The target was a bacterial DUF4926 domain-containing protein, possibly a single domain of a longer chain. The site bound in the models was a set of strands and an adjoining loop, rich in acidic and polar side chains.

Target sequence: MIAEHDTVVLTTAIAEHGLQAGDVGTVVHAYPDAQAFEVEFVSGDGSTVAVVTVEAGGVRPVAGSEILHVRNLPAST

Starting antibody Fv: VH: QVQLVQSGAEVKKPGSSVKVSCKASGYTLTDYSTHWVRQAPGQGLEWIGWINTFYGKTEYNEKFKGKATITADESTNTAYMELSSLRSEDTAVYYCARTSLPPRLDYWGQGTLVTVSS VL: DIQMTQSPSTLSASVGDRVTITCRSSQSLSNYYGINFLEWYQQKPGKAPKLLIYKASNLQSGVPARFSGSGSGTEFTLTISSLQPDDFATYYCFQNKSYPLTFGQGTKVEVK

In silico complex, binder last:
């Protein structure tokens, strides 16, 4: 069960925030019924890119065997 | 088009059990959690518990542990709540409700009156 | 457990009045990022509750603009800017921040 403070990986894009599948975020709230999570995505300088509500199937936990990857952000709209 | 239709009113004797159904249409039950809420006559709303079939999890308000059992049948797209060892204070209207994104209870069944009397 | 206390318990009002209902929680319903895990529901006799407001201030689709929500931390308000005949009902606040989920005791808005 995904919990507050867990590191999670997007499984689907969130185009309105320039986020893609594979992007890594931190759970800042886990709704009690596990329907959704509030997830913070930060850039490399520590700035918040977005805090978004992501449905349960839209994130997964980072696996212990995974190496995290970085990508450049697209231009803002 | 999203709709939750509950089973009809029940009159039960103390000590018996009842199983209330909540049939979902317009969506797949596994895509959203389902909550159960009760309202005793003339009283406010009380949260009973939820089922999340995506994770295969249930959670109960401590007050209703041992009283209520929440289940789902994905093949019929129906959630259930069973109340055991019925007592007169279990007389209430019982609602099912679906969460949406972002989480909030925006779709409700019509309610099922369970009356417990000798 | 987070206790939710509404005030007033009963409110008498006339069509056209501005109505304000308060909900207080025993613990903060806000997180570090300013998200408020508070909802408002309307219920008419014999009917299921209807969602009005989520995340304290977001108006649910299909709800008239005369309804608004505000507040943070432990104190929240629901405001009806100009009461209409359809608005005589009982109103409940509800928190979805933490287990167990809890409702306020309700505020009945009735005809003066």
């Amino acid at each position: 069960m995904i919990a507050e403070h867990d590191t999670v990986v997007l499984t689907t894009a969130i185009a309105e925030h320039g986020l893609q599948a594979g992007d890594v975020g931190t759970v800042v709230h886990a709704y009690p019924d596990a329907q959704a999570f509030e997830v913070e995505f930060v850039s490399g300088d520590g700035s918040t890119v977005a805090v978004v509500t992501v449905e349960a199937g839209g994130v997964r936990p980072v696996a212990g065997s995974e190496i995290l990857h970085v990508r450049n952000l697209p231009a803002s709209t | 088009q999203v709709q939750l239709v509950q089973s009809g009113a029940e009159v039960k004797k103390p000590g018996s059990s009842v199983k209330v159904s909540c049939k979902a249409s317009g969506y797949t039950l596994t895509d959203y959690s389902t909550h159960w809420v009760r309202q005793a006559p003339g009283q406010g709303l009380e949260w009973i518990g939820w089922i999340n079939t995506f994770y295969g999890k249930t959670e109960y308000n401590e007050k209703f542990k041992g009283k209520a059992t929440i289940t789902a049948d994905e093949s019929t797209n129906t959630a259930y709540m069973e109340l055991s060892s019925l007592r007169s204070e279990d007389t209430a209207v019982y609602y099912c409700a679906r969460t949406s994104l972002p989480p909030r209870l925006d779709y409700w069944g019509q309610g099922t009156l369970v009356t417990v009397s000798s | 457990d987070i206790q939710m206390t509404q005030s007033p318990s009963t409110l008498s009002a006339s069509v056209g009045d501005r109505v304000t209902i308060t909900c207080r929680s025993s613990q903060s319903l806000s997180n570090y990022y300013g998200i408020n895990f508070l909802e408002w529901y309307q219920q008419k006799p014999g009917k299921a509750p209807k969602l009005l407001i989520y995340k304290a201030s977001n108006l649910q689709s299909g709800v008239p603009a005369r309804f608004s929500g505000s507040g943070s931390g432990t104190e929240f308000t629901l405001t009806i800017s100009s009461l209409q005949p359809d608005d005589f009902a009982t109103y409940y606040c509800f928190q979805n921040k933490s287990y167990p989920l809890t409702f306020g005791q309700g505020t009945k808005v009735e005809v003066k």

Binder residues carry H: or L: for the heavy or light chain and are numbered sequentially along each chain; unprefixed residues belong to the target. All structures and binding changes came from computation, and none was measured.

In the starting model, the heavy chain surrounded D33 and Q35 in the Y31–Q35 loop. The light chain met Y31 and P32 and extended over the strand residues H29, E38 and E40.

In round 1, binding was evaluated for H:S33R, which was predicted to hurt it badly. The CDR-H1 serine had sat against D33, hydrogen bonding to it, while its backbone bonded to Q35. Arginine could in principle pair with aspartate, but the variant gave no reliable pose. The long side chain probably did not fit.

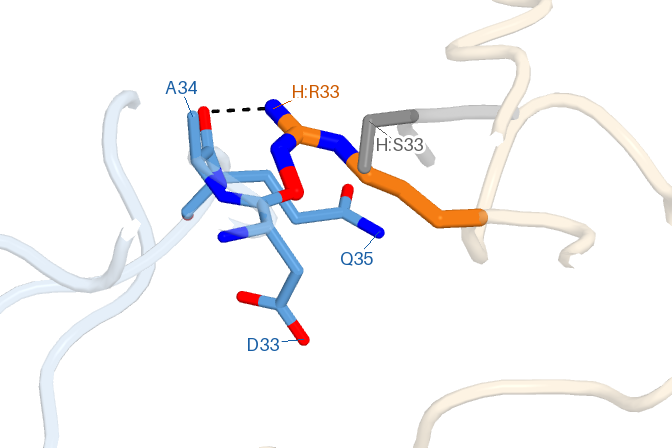
H:S33R near D33, A34 and Q35, with the old side chain in gray, the new one in orange and target residues in blue. The close-ups each come from a single predicted structure, whose polar contacts are dashed; some don't hold up in repeat predictions, and the text doesn't count them.

Round 2 changed the same serine to aspartate, H:S33D. The predicted outcome was a steep decline, again without a trustworthy pose. A carboxylate beside D33 would likely be repelled, but with both charges faring poorly, the position seemed to need something small and neutral. The starting design remained the current lead.

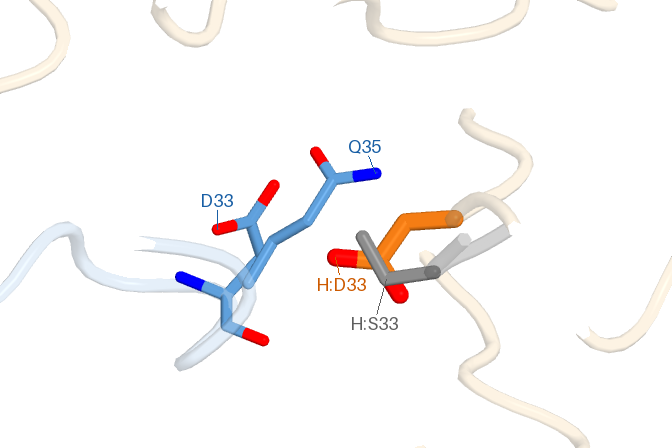
H:S33D beside D33 and Q35.

Predicted affinity after L:L101M, in round 3, improved. This CDR-L3 residue lay against P32 before and after the swap. Flexible methionine may have settled more comfortably on the proline ring, though no new contact accounted for the gain. The variant became the current lead.

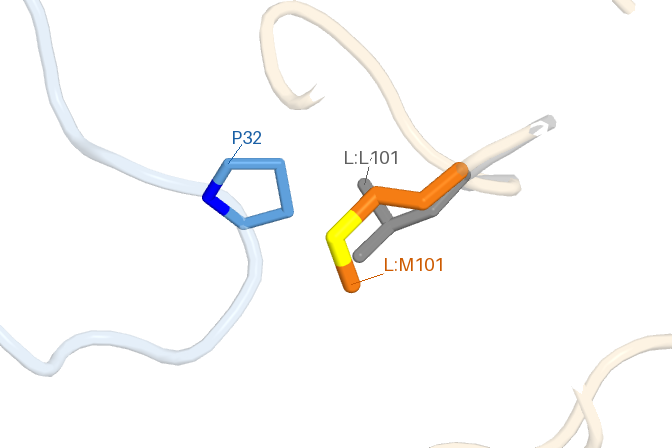
L:L101M next to P32.

Round 4 evaluated H:Y32I, which neither helped nor hurt modelled binding. In the current lead this CDR-H1 tyrosine only grazed Q35, as did the isoleucine. Hydrogen bonds from H:S33 to Q35 and H:T99 to D33 appeared without a net benefit, and the swap was dropped.

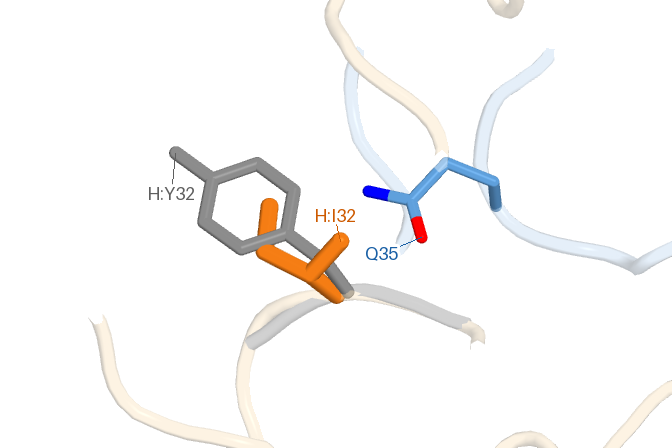
H:Y32I next to Q35.

Round 5 put histidine there instead, H:Y32H, and the predicted result was an improvement. Histidine also just brushed Q35. The bonds seen with isoleucine appeared again, along with one from H:Y55 to the A56 backbone that the lead's model lacked. A smaller polar ring may have helped neighboring residues settle, but its own contacts did not explain the gain. The swap was kept.

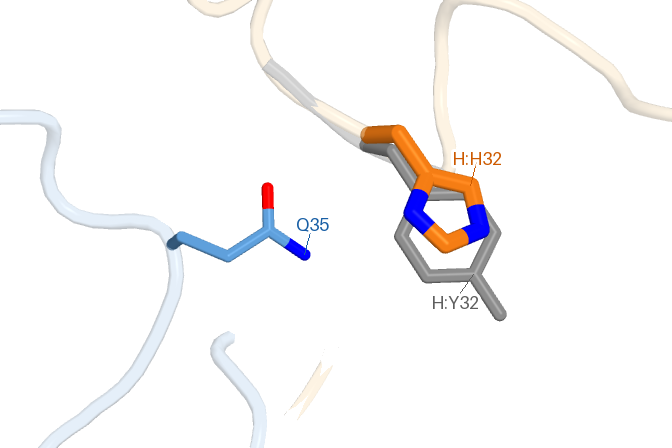
H:Y32H next to Q35.

Computed affinity after H:T99Y, in round 6, fell sharply. The CDR-H3 threonine had hydrogen bonded to D33 and nestled against both D33 and Q35. With tyrosine, the complex could not be modelled with confidence. The ring was probably too large to place its hydroxyl where threonine's had been, and the lead was unchanged.

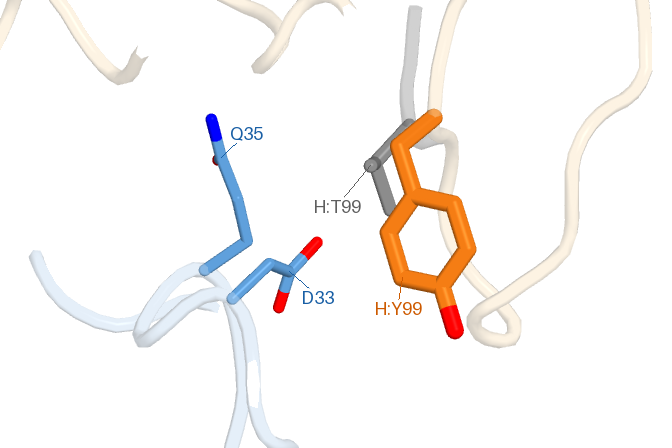
H:T99Y with D33 and Q35.

Round 7 tested H:L101R, which was predicted to weaken binding. The CDR-H3 leucine had rested against E55. Arginine kept that contact and added a salt bridge, while the H:Y55 bond to the A56 backbone disappeared. The charge pair may not have repaid the cost of shedding water and immobilizing a long side chain. Leucine stayed.

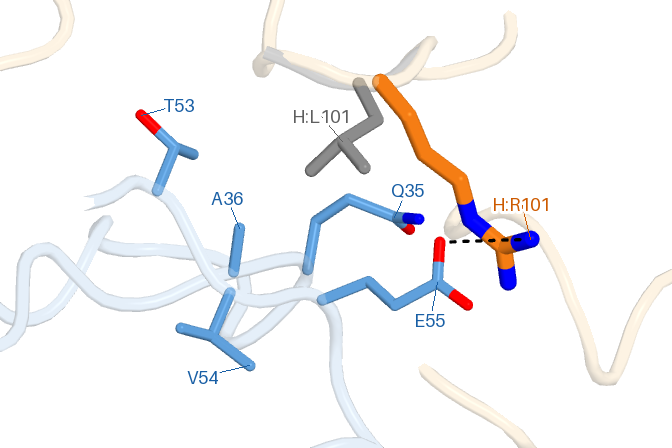
H:L101R near E55, with Q35, A36, T53 and V54.

The swap in round 8 was L:K97S, and the predicted outcome was essentially no change. Both residues at this CDR-L3 position only skimmed H29 and P32, so the lysine probably contributed little. Elsewhere, the H:S33 hydrogen bond shifted from the side chain of D33 to its backbone. The swap was not retained.

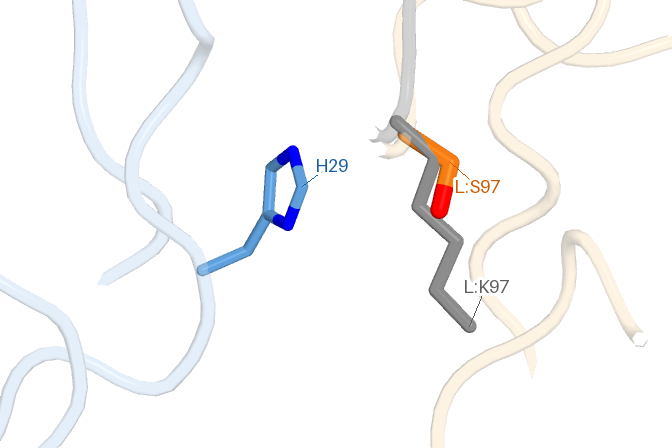
L:K97S near H29.

Expected affinity after round 9, which combined L:I35M and L:Y99N, rose. In CDR-L1, methionine lay against E38 as isoleucine had. In CDR-L3, tyrosine had hardly reached P32, whereas asparagine pressed against it and hydrogen bonded to its backbone. A short amide is well suited to meeting an exposed loop carbonyl.

H:Y55 also gained contact with F37 but lost its bond to the A56 backbone, and L:K55 lost its bond to T53. The new bond to P32 was a plausible source of the gain, although neither swap was tested alone. Both entered the current lead.

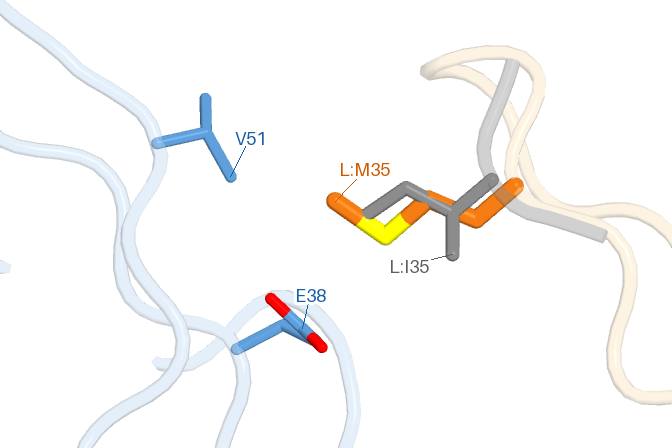
L:I35M with E38 and V51.

Round 10 assessed H:R104K, which left predicted binding about where it was. Neither residue at this CDR-H3 position made lasting contact with the target, and the positive charge was conserved. Arginine was retained.

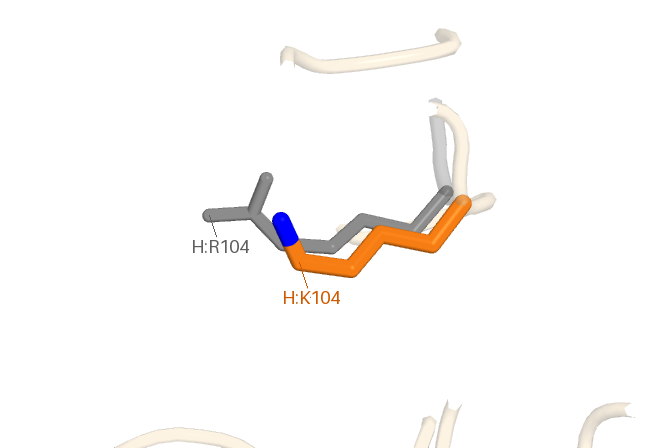
H:R104K, with no target residue close enough to be drawn.

Round 11 made H:D31S, H:P102M and L:Y33Q together. The computed outcome was a large decline, and no dependable pose emerged. In the current lead, H:D31 in CDR-H1 bonded to Q35 through its backbone, and H:P102 in CDR-H3 had no persistent target contact. L:Y33 in CDR-L1 covered V28, E40 and V51 and hydrogen bonded to E40.

Glutamine could hardly replace that broad aromatic surface, and removing the proline may have loosened CDR-H3. The effects could not be separated, and all three swaps were discarded.

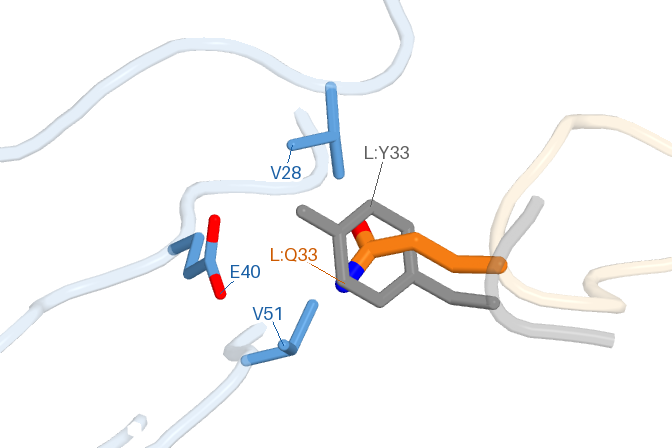
L:Y33Q laid onto the earlier design's pose, with V28, E40 and V51.

Predicted affinity after H:S33A, L:Y32S and L:M101V, in round 12, improved. Alanine gave up the serine's side-chain hydrogen bonds to D33 and Q35 but kept the close fit against D33 and the backbone bond to Q35. Position L:32 in CDR-L1 made no consistent target contact with either residue. Valine took over methionine's contact with P32, and L:N96 now touched that proline too.

No single swap could be credited. Still, the hydroxyl at H:33 was dispensable in this combination, perhaps because H:H35 and H:T99 still hydrogen bonded to D33. This variant became the current lead.

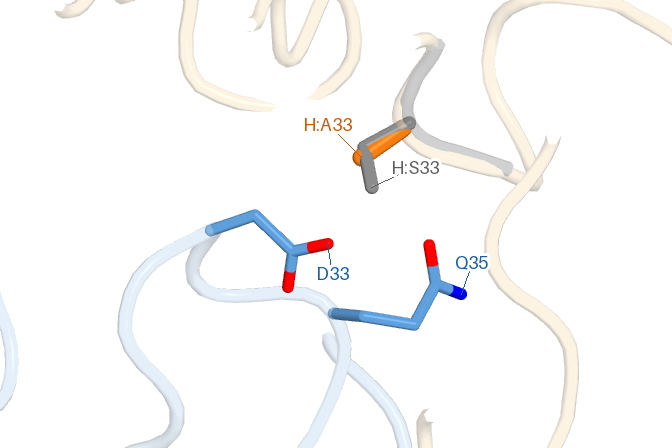
H:S33A with D33 and Q35.

Round 13 evaluated H:W50Q with H:P103V, a pair predicted to hurt binding. The CDR-H2 tryptophan had spanned P32 and D33, while glutamine reached only D33. In CDR-H3, valine kept the proline's contacts with Y31 and Q35 but lost A36. L:N96 also came away from P32. Thinner coverage of this part of the target probably explained the decline, though either swap could have been responsible. Neither was kept.

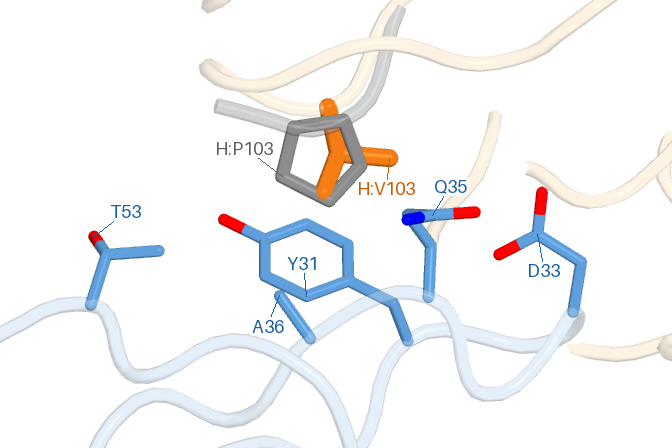
H:P103V with Y31, D33, Q35, A36 and T53.

Round 14 introduced H:W50Y alone, and the modelled outcome was little or no change. Tyrosine covered P32 and D33 as tryptophan had and added a hydrogen bond to the P32 backbone, while the L:N96 contact with P32 was lost. Either aromatic ring seemed able to do the job, and tryptophan stayed.

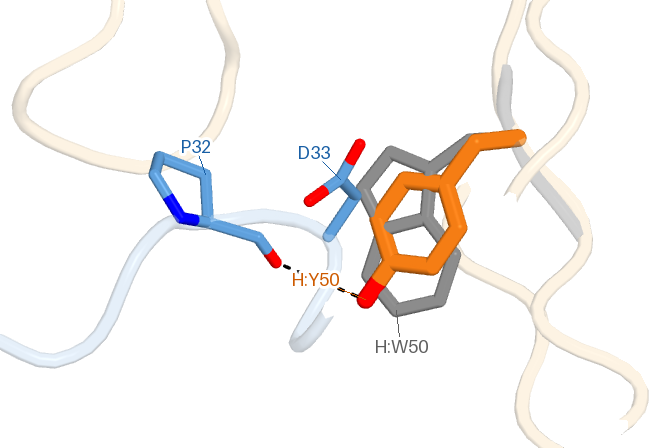
H:W50Y with P32 and D33.

Predicted affinity after L:S98R, in round 15, was about the same. Serine and arginine at this CDR-L3 position both made only glancing contact with P32. The added charge found no acidic partner, and the current lead stood.

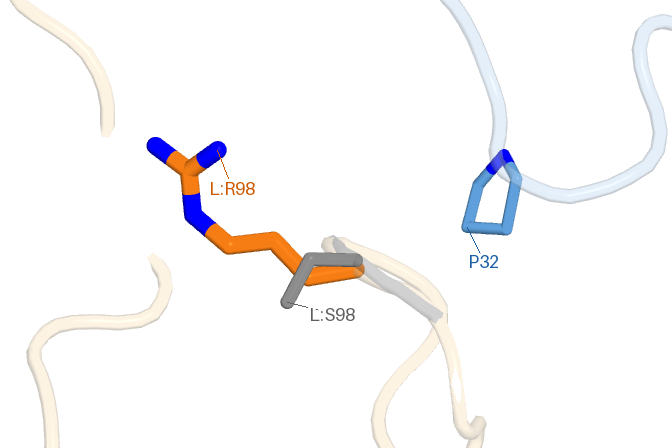
L:S98R near P32.

Round 16 tested H:P103Y with L:F37Y, which was predicted to make binding much worse. Tyrosine at H:103 touched Y31 and D33, giving up the proline's contacts with Q35 and A36. In CDR-L1, the new tyrosine lay against H29 and Y31 just as phenylalanine had.

The surrounding contacts shifted. H:H35 no longer sat snugly against D33, H:T99 lost touch with Q35, and L:N96 left P32. New contacts from H:T30 and H:A33 to Q35, and from H:W50 to the P32 backbone, did not compensate. A bulky ring at H:103 may have disturbed the fit around the loop, but a cost from the added hydroxyl at L:37 could not be excluded. Both swaps were dropped.

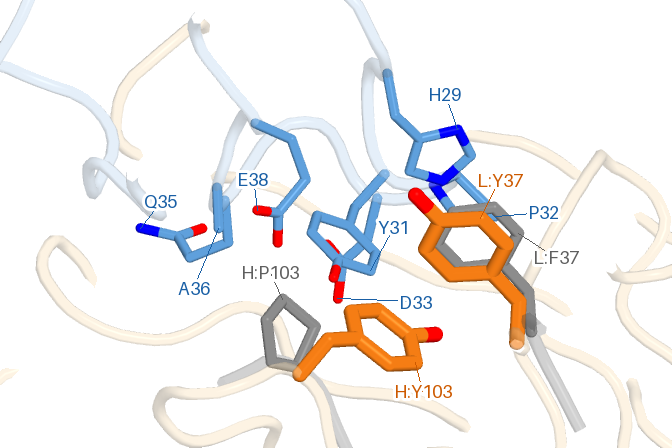
H:P103Y and L:F37Y with H29, Y31, P32, D33, Q35, A36 and E38.

The best design overall was the one from round 12. It differed from the start by H:Y32H, H:S33A, L:Y32S, L:I35M, L:Y99N and L:L101V. It was predicted to bind far better than the starting antibody, and its interface was modelled with confidence.

Final sequence: VH: QVQLVQSGAEVKKPGSSVKVSCKASGYTLTDHATHWVRQAPGQGLEWIGWINTFYGKTEYNEKFKGKATITADESTNTAYMELSSLRSEDTAVYYCARTSLPPRLDYWGQGTLVTVSS VL: DIQMTQSPSTLSASVGDRVTITCRSSQSLSNSYGMNFLEWYQQKPGKAPKLLIYKASNLQSGVPARFSGSGSGTEFTLTISSLQPDDFATYYCFQNKSNPVTFGQGTKVEVK

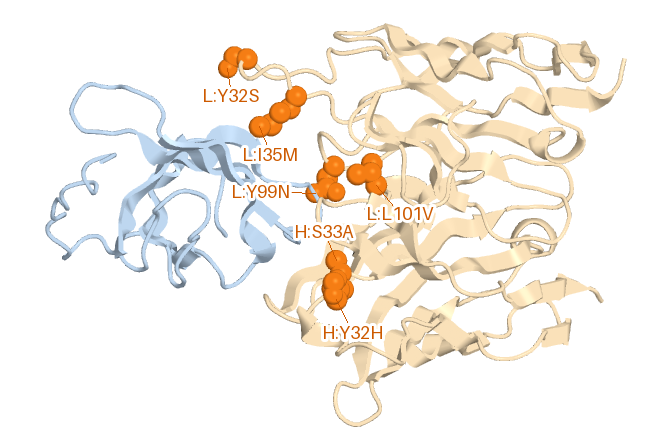
The whole final complex, with the target in pale blue, the binder in pale orange and the side chains that differ from the start as orange spheres.

Taken together, the predictions favored a close, largely uncharged fit around the Y31–Q35 loop. D33 was best met by a small neutral residue at H:33 and hydrogen bonds from H:H35 and H:T99, while H:N52 held the loop backbone and the backbones of H:31 and H:33 held Q35. Histidine was preferred at neighboring H:32. The best models surrounded P32 with an aromatic ring at H:50, methionine or valine at L:101 and an asparagine at L:99 that reached its backbone. Compact H:P103 covered Y31, Q35 and A36, and both variants replacing it fared worse, though each carried another swap.

Farther out, the favored design kept aromatics at L:33 over V28, E40 and V51, at L:37 over H29 and Y31, and at H:54 and H:55 around A56. It met E55 with leucine at H:101, and E38 with L:M35 and a salt bridge from L:K55. The predictions argued against charge at H:33, bulk at H:33 or H:99, and arginine at H:101, even with an acidic partner in reach. The swaps tried at the peripheral positions L:97, L:98 and H:104 offered no predicted benefit.